Researcher: The target is an IPT/TIG domain-containing protein, with the sequence MATPCIKAISPSEGWTTGGATVIIIGDNFFDGLQVIFGTMLVWSELITPHAIRVQTPPRHIPGVVEVTLSYKSKQFCKGTPGRFIYTVKVQAQLF

The starting antibody Fv, numbered sequentially along its heavy (H:) and light (L:) chains, is VH: EVQLVQSGAEVKKPGSSVKVSCKASGYTYRFPIIHWVRQAPGQSLEWIGYIILKNGDADYNQKFKNRATLTVDNPTNTAYMELSSLRSEDTAFYYCVNLSPDFSYWGQGTLVTVSS VL: DIQLTQSPSTLSASVGDRVTITCRASESLDVFGTQYLTWFQQKPGKAPKLLMYAASYLESGVPSRFSGSGSGTEFTLTISSLQPDDFATYYCQQLRGLRASFGQGTKVEVK

Structure prediction before any mutation:
């Protein structure tokens, strides 16, 4: 059995307020495989063995998080995790 | 907002088991990962383990691995912690907690008293 | 697993004192510049209250006399001018992955 792995995440950044749709691209995905953003389990939907759709959770800390996969308490992709960048939304100021 | 509501206090005899419930509500965009933490009166916080509410995947502090069992009931969004072969030193407040690097939501705690 | 060691275990102080509590981790808590270290405040008979997260971010509603610093394996919590409400036990906690650990606690008590 081949190990699930993440190759890409698109988009790879979003707001700290969360709620964005993101596609996890990779190999050997299966039903029941779970997506972890930092330490947060997220809503996810298996599209194909190569694609998982998620909704990003809100997060108070801006910056990079690891995106990993989990099943039966086993974590995958620890050596080469996906990365997602949380950015604080700044309200535009008119000049 | 996440709410965690635990079952009531328990008094148990040595050698018996206890099962504490924790009902979760109020989350969006994520599923709770419920941690269990205990604290004997006047003592430090002690991590027991976690369980993923969605599918029941659990992991344990090695100290408790042979006596603690974490389970879920998905239809009710309820996590359970069972501790077997109770001893007097298991007398403690037991908390379920939704722990995150940037927030924490604690249950109200369940006092478990083990006495002969 | 990651062990957290706090010092001191007990600290006697007076209102107005500057108080510093340290937490040492057996492994780095840094992941891409984020420090996965949390501080809790606990009073008798209450659940722990979130005080600071990511080592230095102050939780909403927490007074600005609380500050946190540190990175990697060494962290400090500072109370710049101790108030009567601050006599409590303080815990550091790590969650770099899914397996949590707590420090043994630091009790701040009246001198």

Modeller: All structures and binding effects here are computed predictions, not measurements.

Researcher: The first round pairs H:Asn55Gln with H:Asp102Gln. H:Asn55 hydrogen-bonds to the target's Gln34, while H:Asp102 hydrogen-bonds to His60 and lies against Ile61. What would you expect this to do to binding?

Modeller: Probably weaken it greatly, so we keep the starting design. No reliable pose emerges. Longer side chains may misplace the hydrogen bonds, but neither change can be blamed individually.

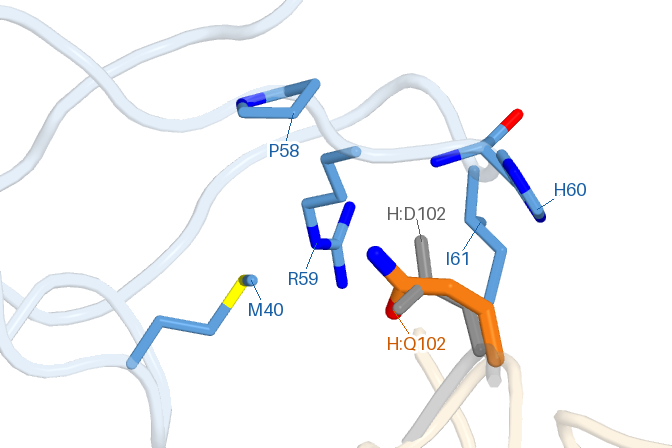
H:Asp102Gln near the target's Arg59, His60 and Ile61, with the old side chain gray, the new one orange and target residues blue. These views use one predicted model apiece and draw its polar contacts as dashes; the discussion ignores those that don't recur across predictions.

Researcher: In CDR-L1, L:Phe32 rests on the target's strand residues Val64, Glu66 and Arg83. Is it true that L:Phe32Tyr would leave binding unaffected?

Modeller: Yes, essentially unaffected in the prediction, and it isn't adopted. Tyrosine covers the same residues, and its hydroxyl finds no evident partner.

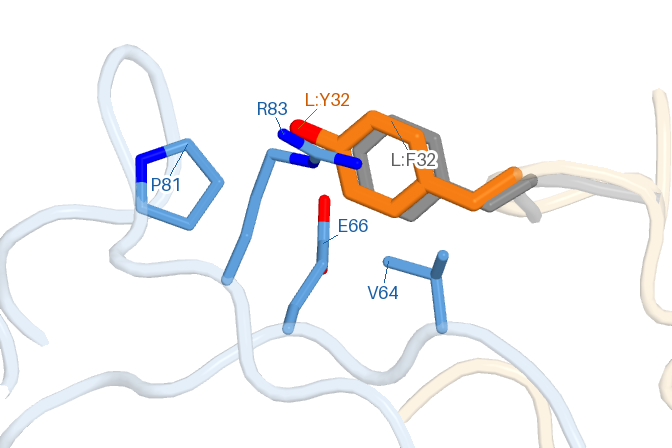
L:Phe32Tyr beside the target's Val64, Glu66 and Arg83.

Researcher: L:Thr34 only grazes the target's Arg59, Ile61 and Val64. Does L:Thr34Lys improve or worsen binding?

Modeller: It worsens predicted binding greatly, and we drop it. The pose is uncertain, but a long, positive side chain near Arg59 could bring repulsion and crowding.

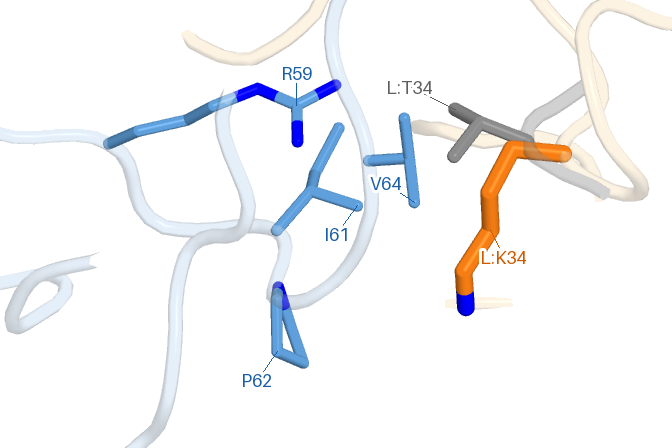
L:Thr34Lys, laid onto the earlier design's pose, with the target's Arg59, Ile61 and Val64.

Researcher: Framework residue L:Tyr53 lies against the target's His60 and Ile61, and L:Ala54 against Ile61. Would L:Tyr53Lys with L:Ala54Val outcompete the working design?

Modeller: No, it is predicted to lose, so it isn't kept. There is no dependable pose to explain why, though losing the ring or crowding Ile61 could matter.

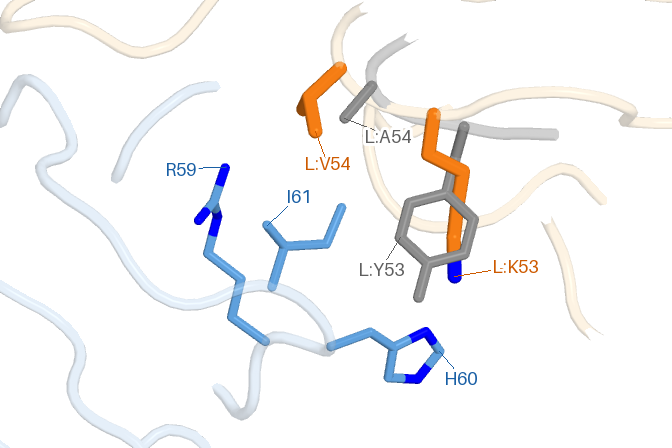
L:Tyr53Lys and L:Ala54Val by the target's Arg59, His60 and Ile61.

Researcher: I'm deciding whether to order H:Arg30Ser. This CDR-H1 arginine brushes the target's Met40, Leu41, Pro57 and Pro58. Does the variant bind better or worse?

Modeller: Neither; it is predicted to be about the same, and arginine stays. Serine skims Leu41, Val42, Trp43 and Pro57, suggesting a peripheral position.

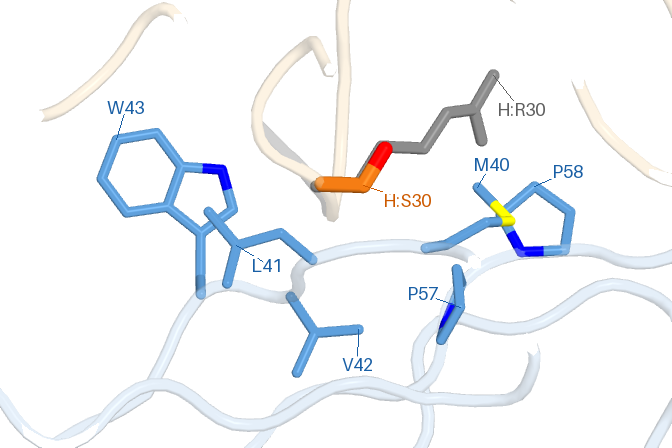
H:Arg30Ser near the target's Leu41, Trp43 and Pro57.

Researcher: H:Pro32 has no lasting target contact, while H:Ile33 sits against the target's Leu41. What would you expect from H:Pro32Leu with H:Ile33Leu?

Modeller: Probably stronger binding, and both enter the working design. H:Leu32 just reaches Leu41, while H:Leu33 loses contact. Elsewhere H:Asp59 meets Ser73, H:Asp102 exchanges one hydrogen bond to His60 for another, and L:Tyr36 replaces L:Leu95 and L:Leu98 against Thr39. The pair may resettle the interface, but their contributions can't be separated.

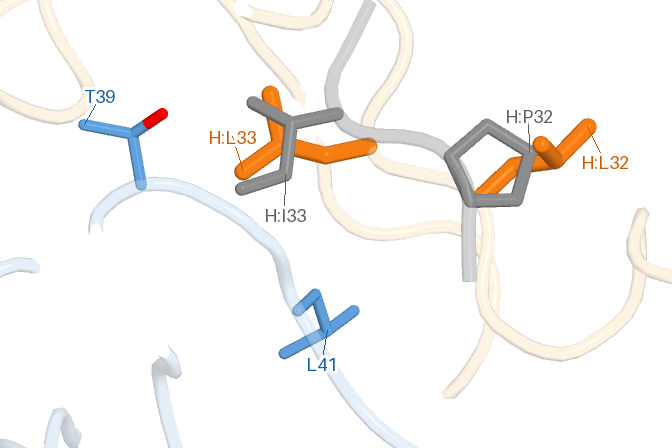
H:Pro32Leu and H:Ile33Leu with the target's Thr39 and Leu41.

Researcher: L:Tyr36 now leans on the target's Thr39 and hydrogen-bonds to Arg59. Would L:Tyr36Ser leave binding unaffected?

Modeller: No, predicted binding drops, so tyrosine stays. Serine keeps a hydroxyl but seems too short to reach either residue. New packing of H:Leu32 on Leu41 and Val42 apparently doesn't compensate.

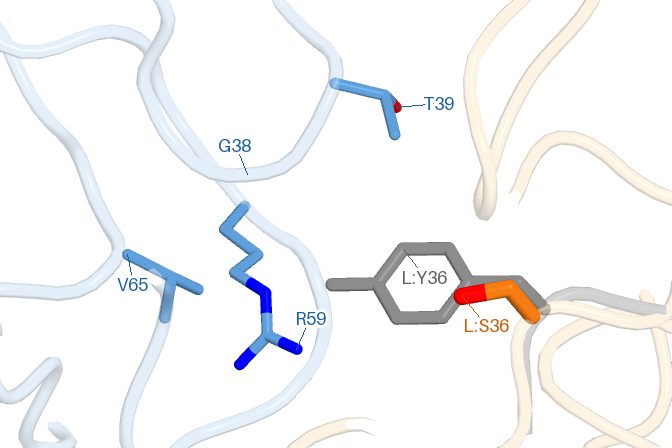
L:Tyr36Ser with the target's Thr39 and Arg59.

Researcher: L:Phe32 currently covers the target's Val64, Val65, Glu66 and Arg83. Does L:Phe32Tyr improve or worsen binding in this background?

Modeller: It improves predicted binding and joins the working design. Tyrosine touches the same residues, while H:Asp102 regains a hydrogen bond from its backbone to His60. The local contacts don't explain the gain. Since this change was neutral earlier, its value may depend on the heavy-chain leucines.

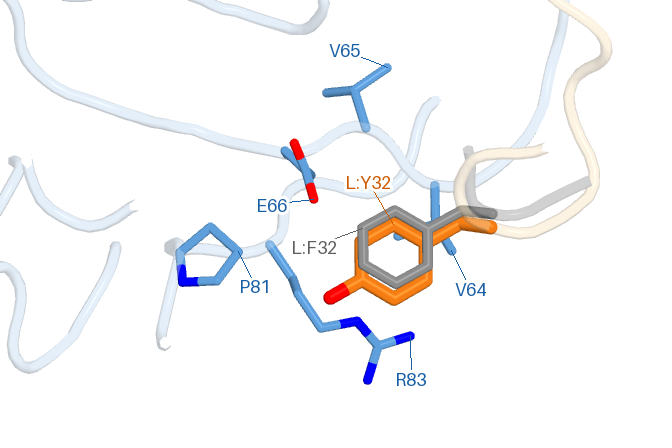
L:Phe32Tyr over the target's Val64, Val65, Glu66 and Arg83.

Researcher: In CDR-H3, H:Pro101 makes only glancing contact with the target's Thr39. Would H:Pro101Glu outcompete the working design?

Modeller: Yes, it is predicted to, and we carry it forward. Glutamate forms a salt bridge with Arg59 and hydrogen-bonds to Thr39 through both side chain and backbone. The likely advantages are a complementary charge and a backbone NH, which proline lacks. L:Leu95 also returns to Thr39, though L:Tyr53 leaves Ile61.

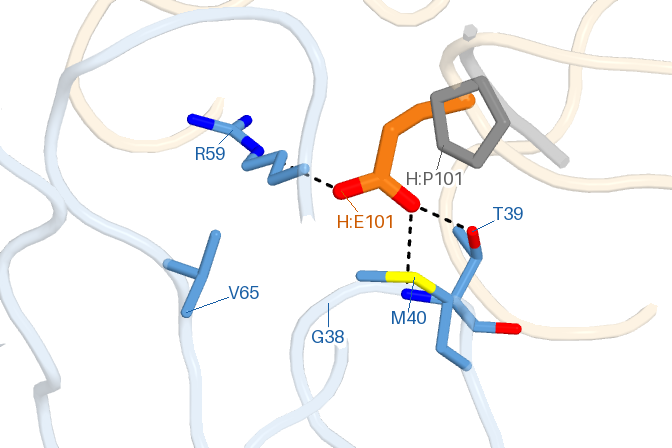
H:Pro101Glu with the target's Thr39 and Arg59.

Researcher: H:Asn55, in CDR-H2, now merely skirts the target's Gly32 and Gln34. If I order H:Asn55Leu, should I expect better or worse binding?

Modeller: About the same, by prediction, so asparagine remains. Leucine settles against Gln34, H:Asp57 hydrogen-bonds to it, and H:Phe31 and H:Leu33 engage Leu41, but L:Leu98 leaves Ile36. These shifts may offset each other.

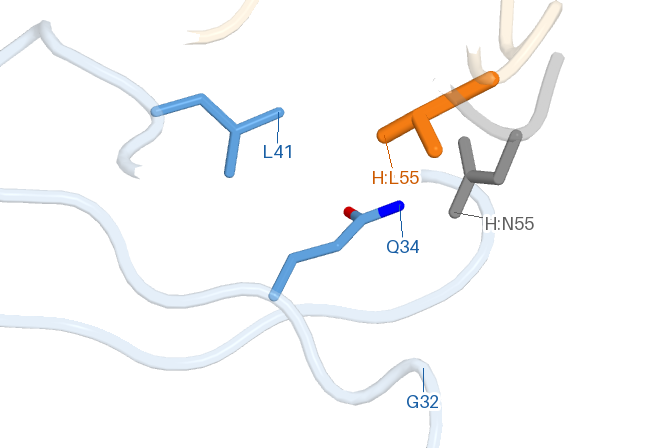
H:Asn55Leu near the target's Gly32, Gln34 and Leu41.

Researcher: H:Asp57 rests on the target's Lys72 and hydrogen-bonds to its backbone. L:Leu98 contacts Ile36 and Thr39. What would H:Asp57Leu with L:Leu98Ile do?

Modeller: Probably weaken binding greatly, so neither is kept. Both retain their packing, but leucine cannot make the Lys72 hydrogen bond. H:Glu101 and H:Asp102 also lose hydrogen bonds to Thr39 and His60. Those polar losses may explain the drop, with either change responsible.

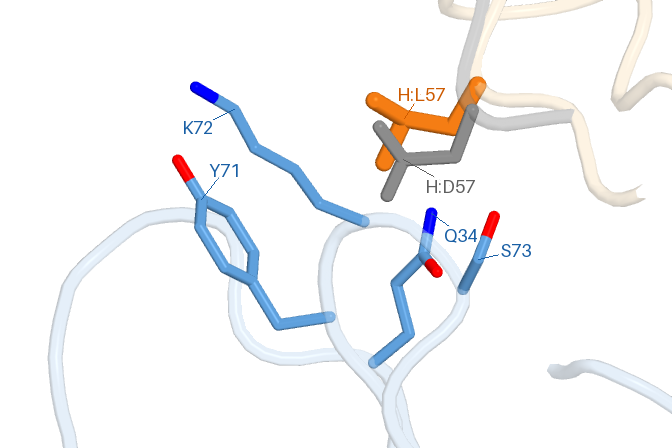
H:Asp57Leu by the target's Tyr71, Lys72 and Ser73.

Researcher: H:Asp59 touches the target's Ser73, and L:Tyr32 spans Val64, Glu66 and Arg83. Is it true that H:Asp59Tyr with L:Tyr32Leu would leave binding unaffected?

Modeller: Yes, the predictions are much alike, and the working design stands. Both replacements keep the same partners. A ring may be unnecessary at L:32, unless one change masks the other.

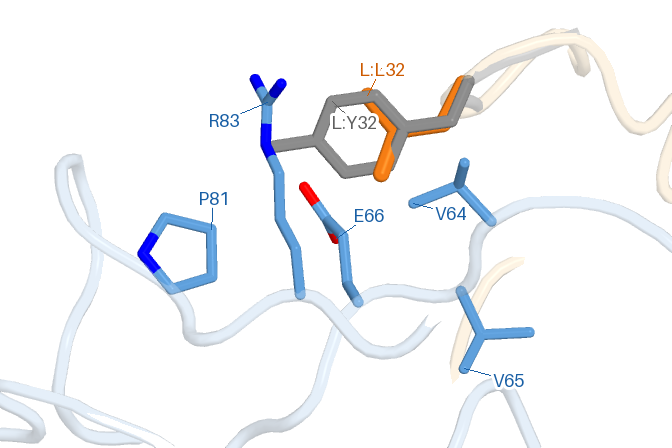
L:Tyr32Leu over the target's Val64, Glu66 and Arg83.

Researcher: Take H:Asp57Glu, at the contact with the target's Lys72, together with L:Tyr32Met, on the Val64, Glu66 and Arg83 patch. Does that improve or worsen binding?

Modeller: It worsens predicted binding, and both are dropped. H:Glu57 hydrogen-bonds to the backbones of Lys72 and Ser73, and methionine adds Pro81 to its contacts. However, H:Glu101 loses its side-chain hydrogen bonds to Thr39, which may outweigh those gains. Which change causes that is unclear.

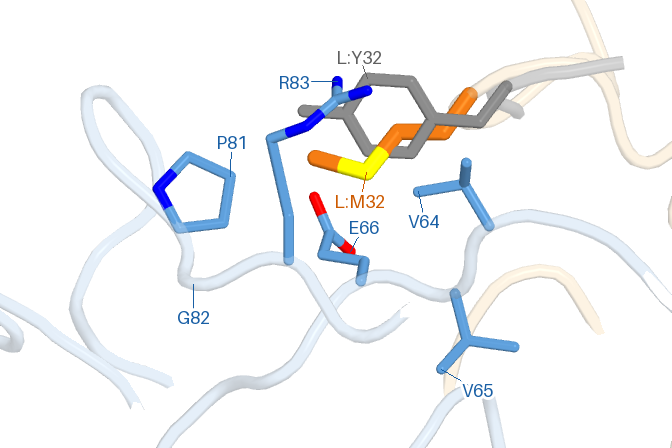
L:Tyr32Met with the target's Val64, Glu66, Pro81 and Arg83.

Researcher: In CDR-L3, L:Gly97 scarcely reaches the target's Thr39. Would L:Gly97Arg outcompete the working design?

Modeller: No, it is predicted to lose heavily, so glycine stays. The arginine forms a salt bridge with Glu66 and hydrogen-bonds to Gln75 and Lys78, but sits near Lys78's positive charge. H:Glu101 loses hydrogen bonds to Thr39, and L:Thr34 loses one it has acquired to Arg59. Repulsion and a disturbed interface probably cost more than the new contacts supply.

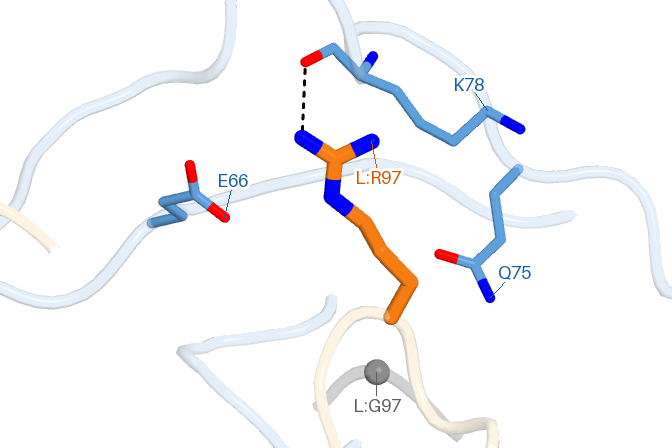
L:Gly97Arg with the target's Glu66, Gln75 and Lys78.

Researcher: H:Ser100 lightly touches the target's Thr39 and Met40. Would H:Ser100Tyr bind better or worse, if I order it?

Modeller: Worse; predicted binding drops, and serine stays. The ring lies against Met40, but neighboring H:Glu101 loses all its hydrogen bonds to Thr39. The added bulk probably displaces CDR-H3.

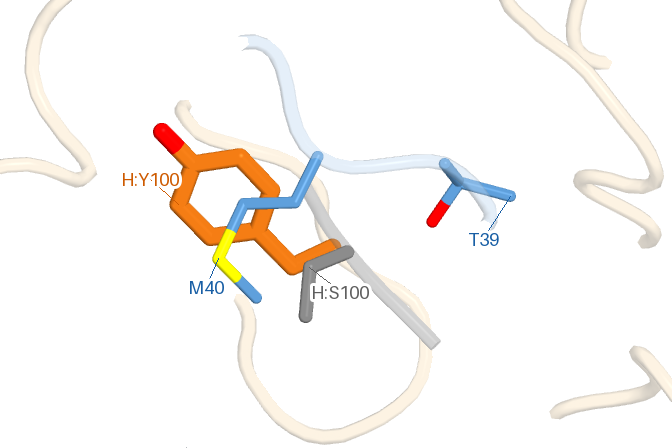
H:Ser100Tyr beside the target's Thr39 and Met40.

Researcher: Which design comes out best overall?

Modeller: The one carrying H:Pro32Leu, H:Ile33Leu, H:Pro101Glu and L:Phe32Tyr. It has a confidently modelled interface and far better predicted binding than the start. Its sequence is VH: EVQLVQSGAEVKKPGSSVKVSCKASGYTYRFLLIHWVRQAPGQSLEWIGYIILKNGDADYNQKFKNRATLTVDNPTNTAYMELSSLRSEDTAFYYCVNLSEDFSYWGQGTLVTVSS VL: DIQLTQSPSTLSASVGDRVTITCRASESLDVYGTQYLTWFQQKPGKAPKLLMYAASYLESGVPSRFSGSGSGTEFTLTISSLQPDDFATYYCQQLRGLRASFGQGTKVEVK

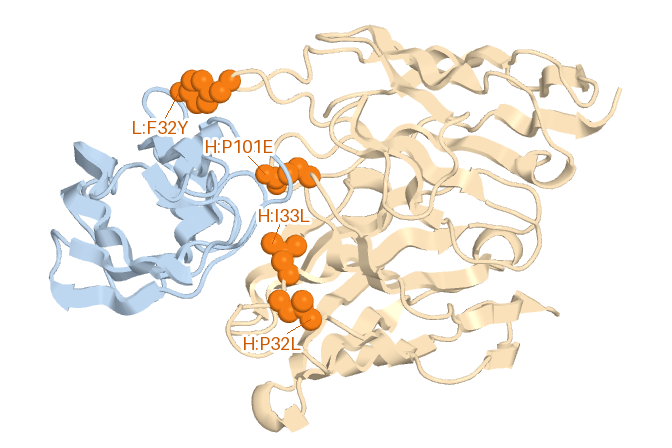
The final complex, with the target pale blue, the binder pale orange and side chains that differ from the start as orange spheres.

Researcher: What does this target want from a binder?

Modeller: The predictions favor a polar grip on the target's loops at Thr39, Arg59 and His60. That means glutamate at H:101, aspartate at H:102, small threonine at L:34 and the long reach of tyrosine at L:36, with L:Leu95 and L:Leu98 against Thr39.

Around this, they favor tyrosine at L:32 over Val64, Glu66 and Arg83, though leucine may serve, and the leucine pair at H:32 and H:33. H:Phe31 covers Val42 and Trp43, and L:Tyr53 rests on His60. Aspartate at H:57 seems worth keeping for Lys72, although its replacements come only in paired changes. H:30 and H:55 look more tolerant.

They disfavor positive side chains at L:34 and L:97, and bulk at H:100. Above all, new contacts don't appear to pay when H:Glu101 loses hydrogen bonds to Thr39.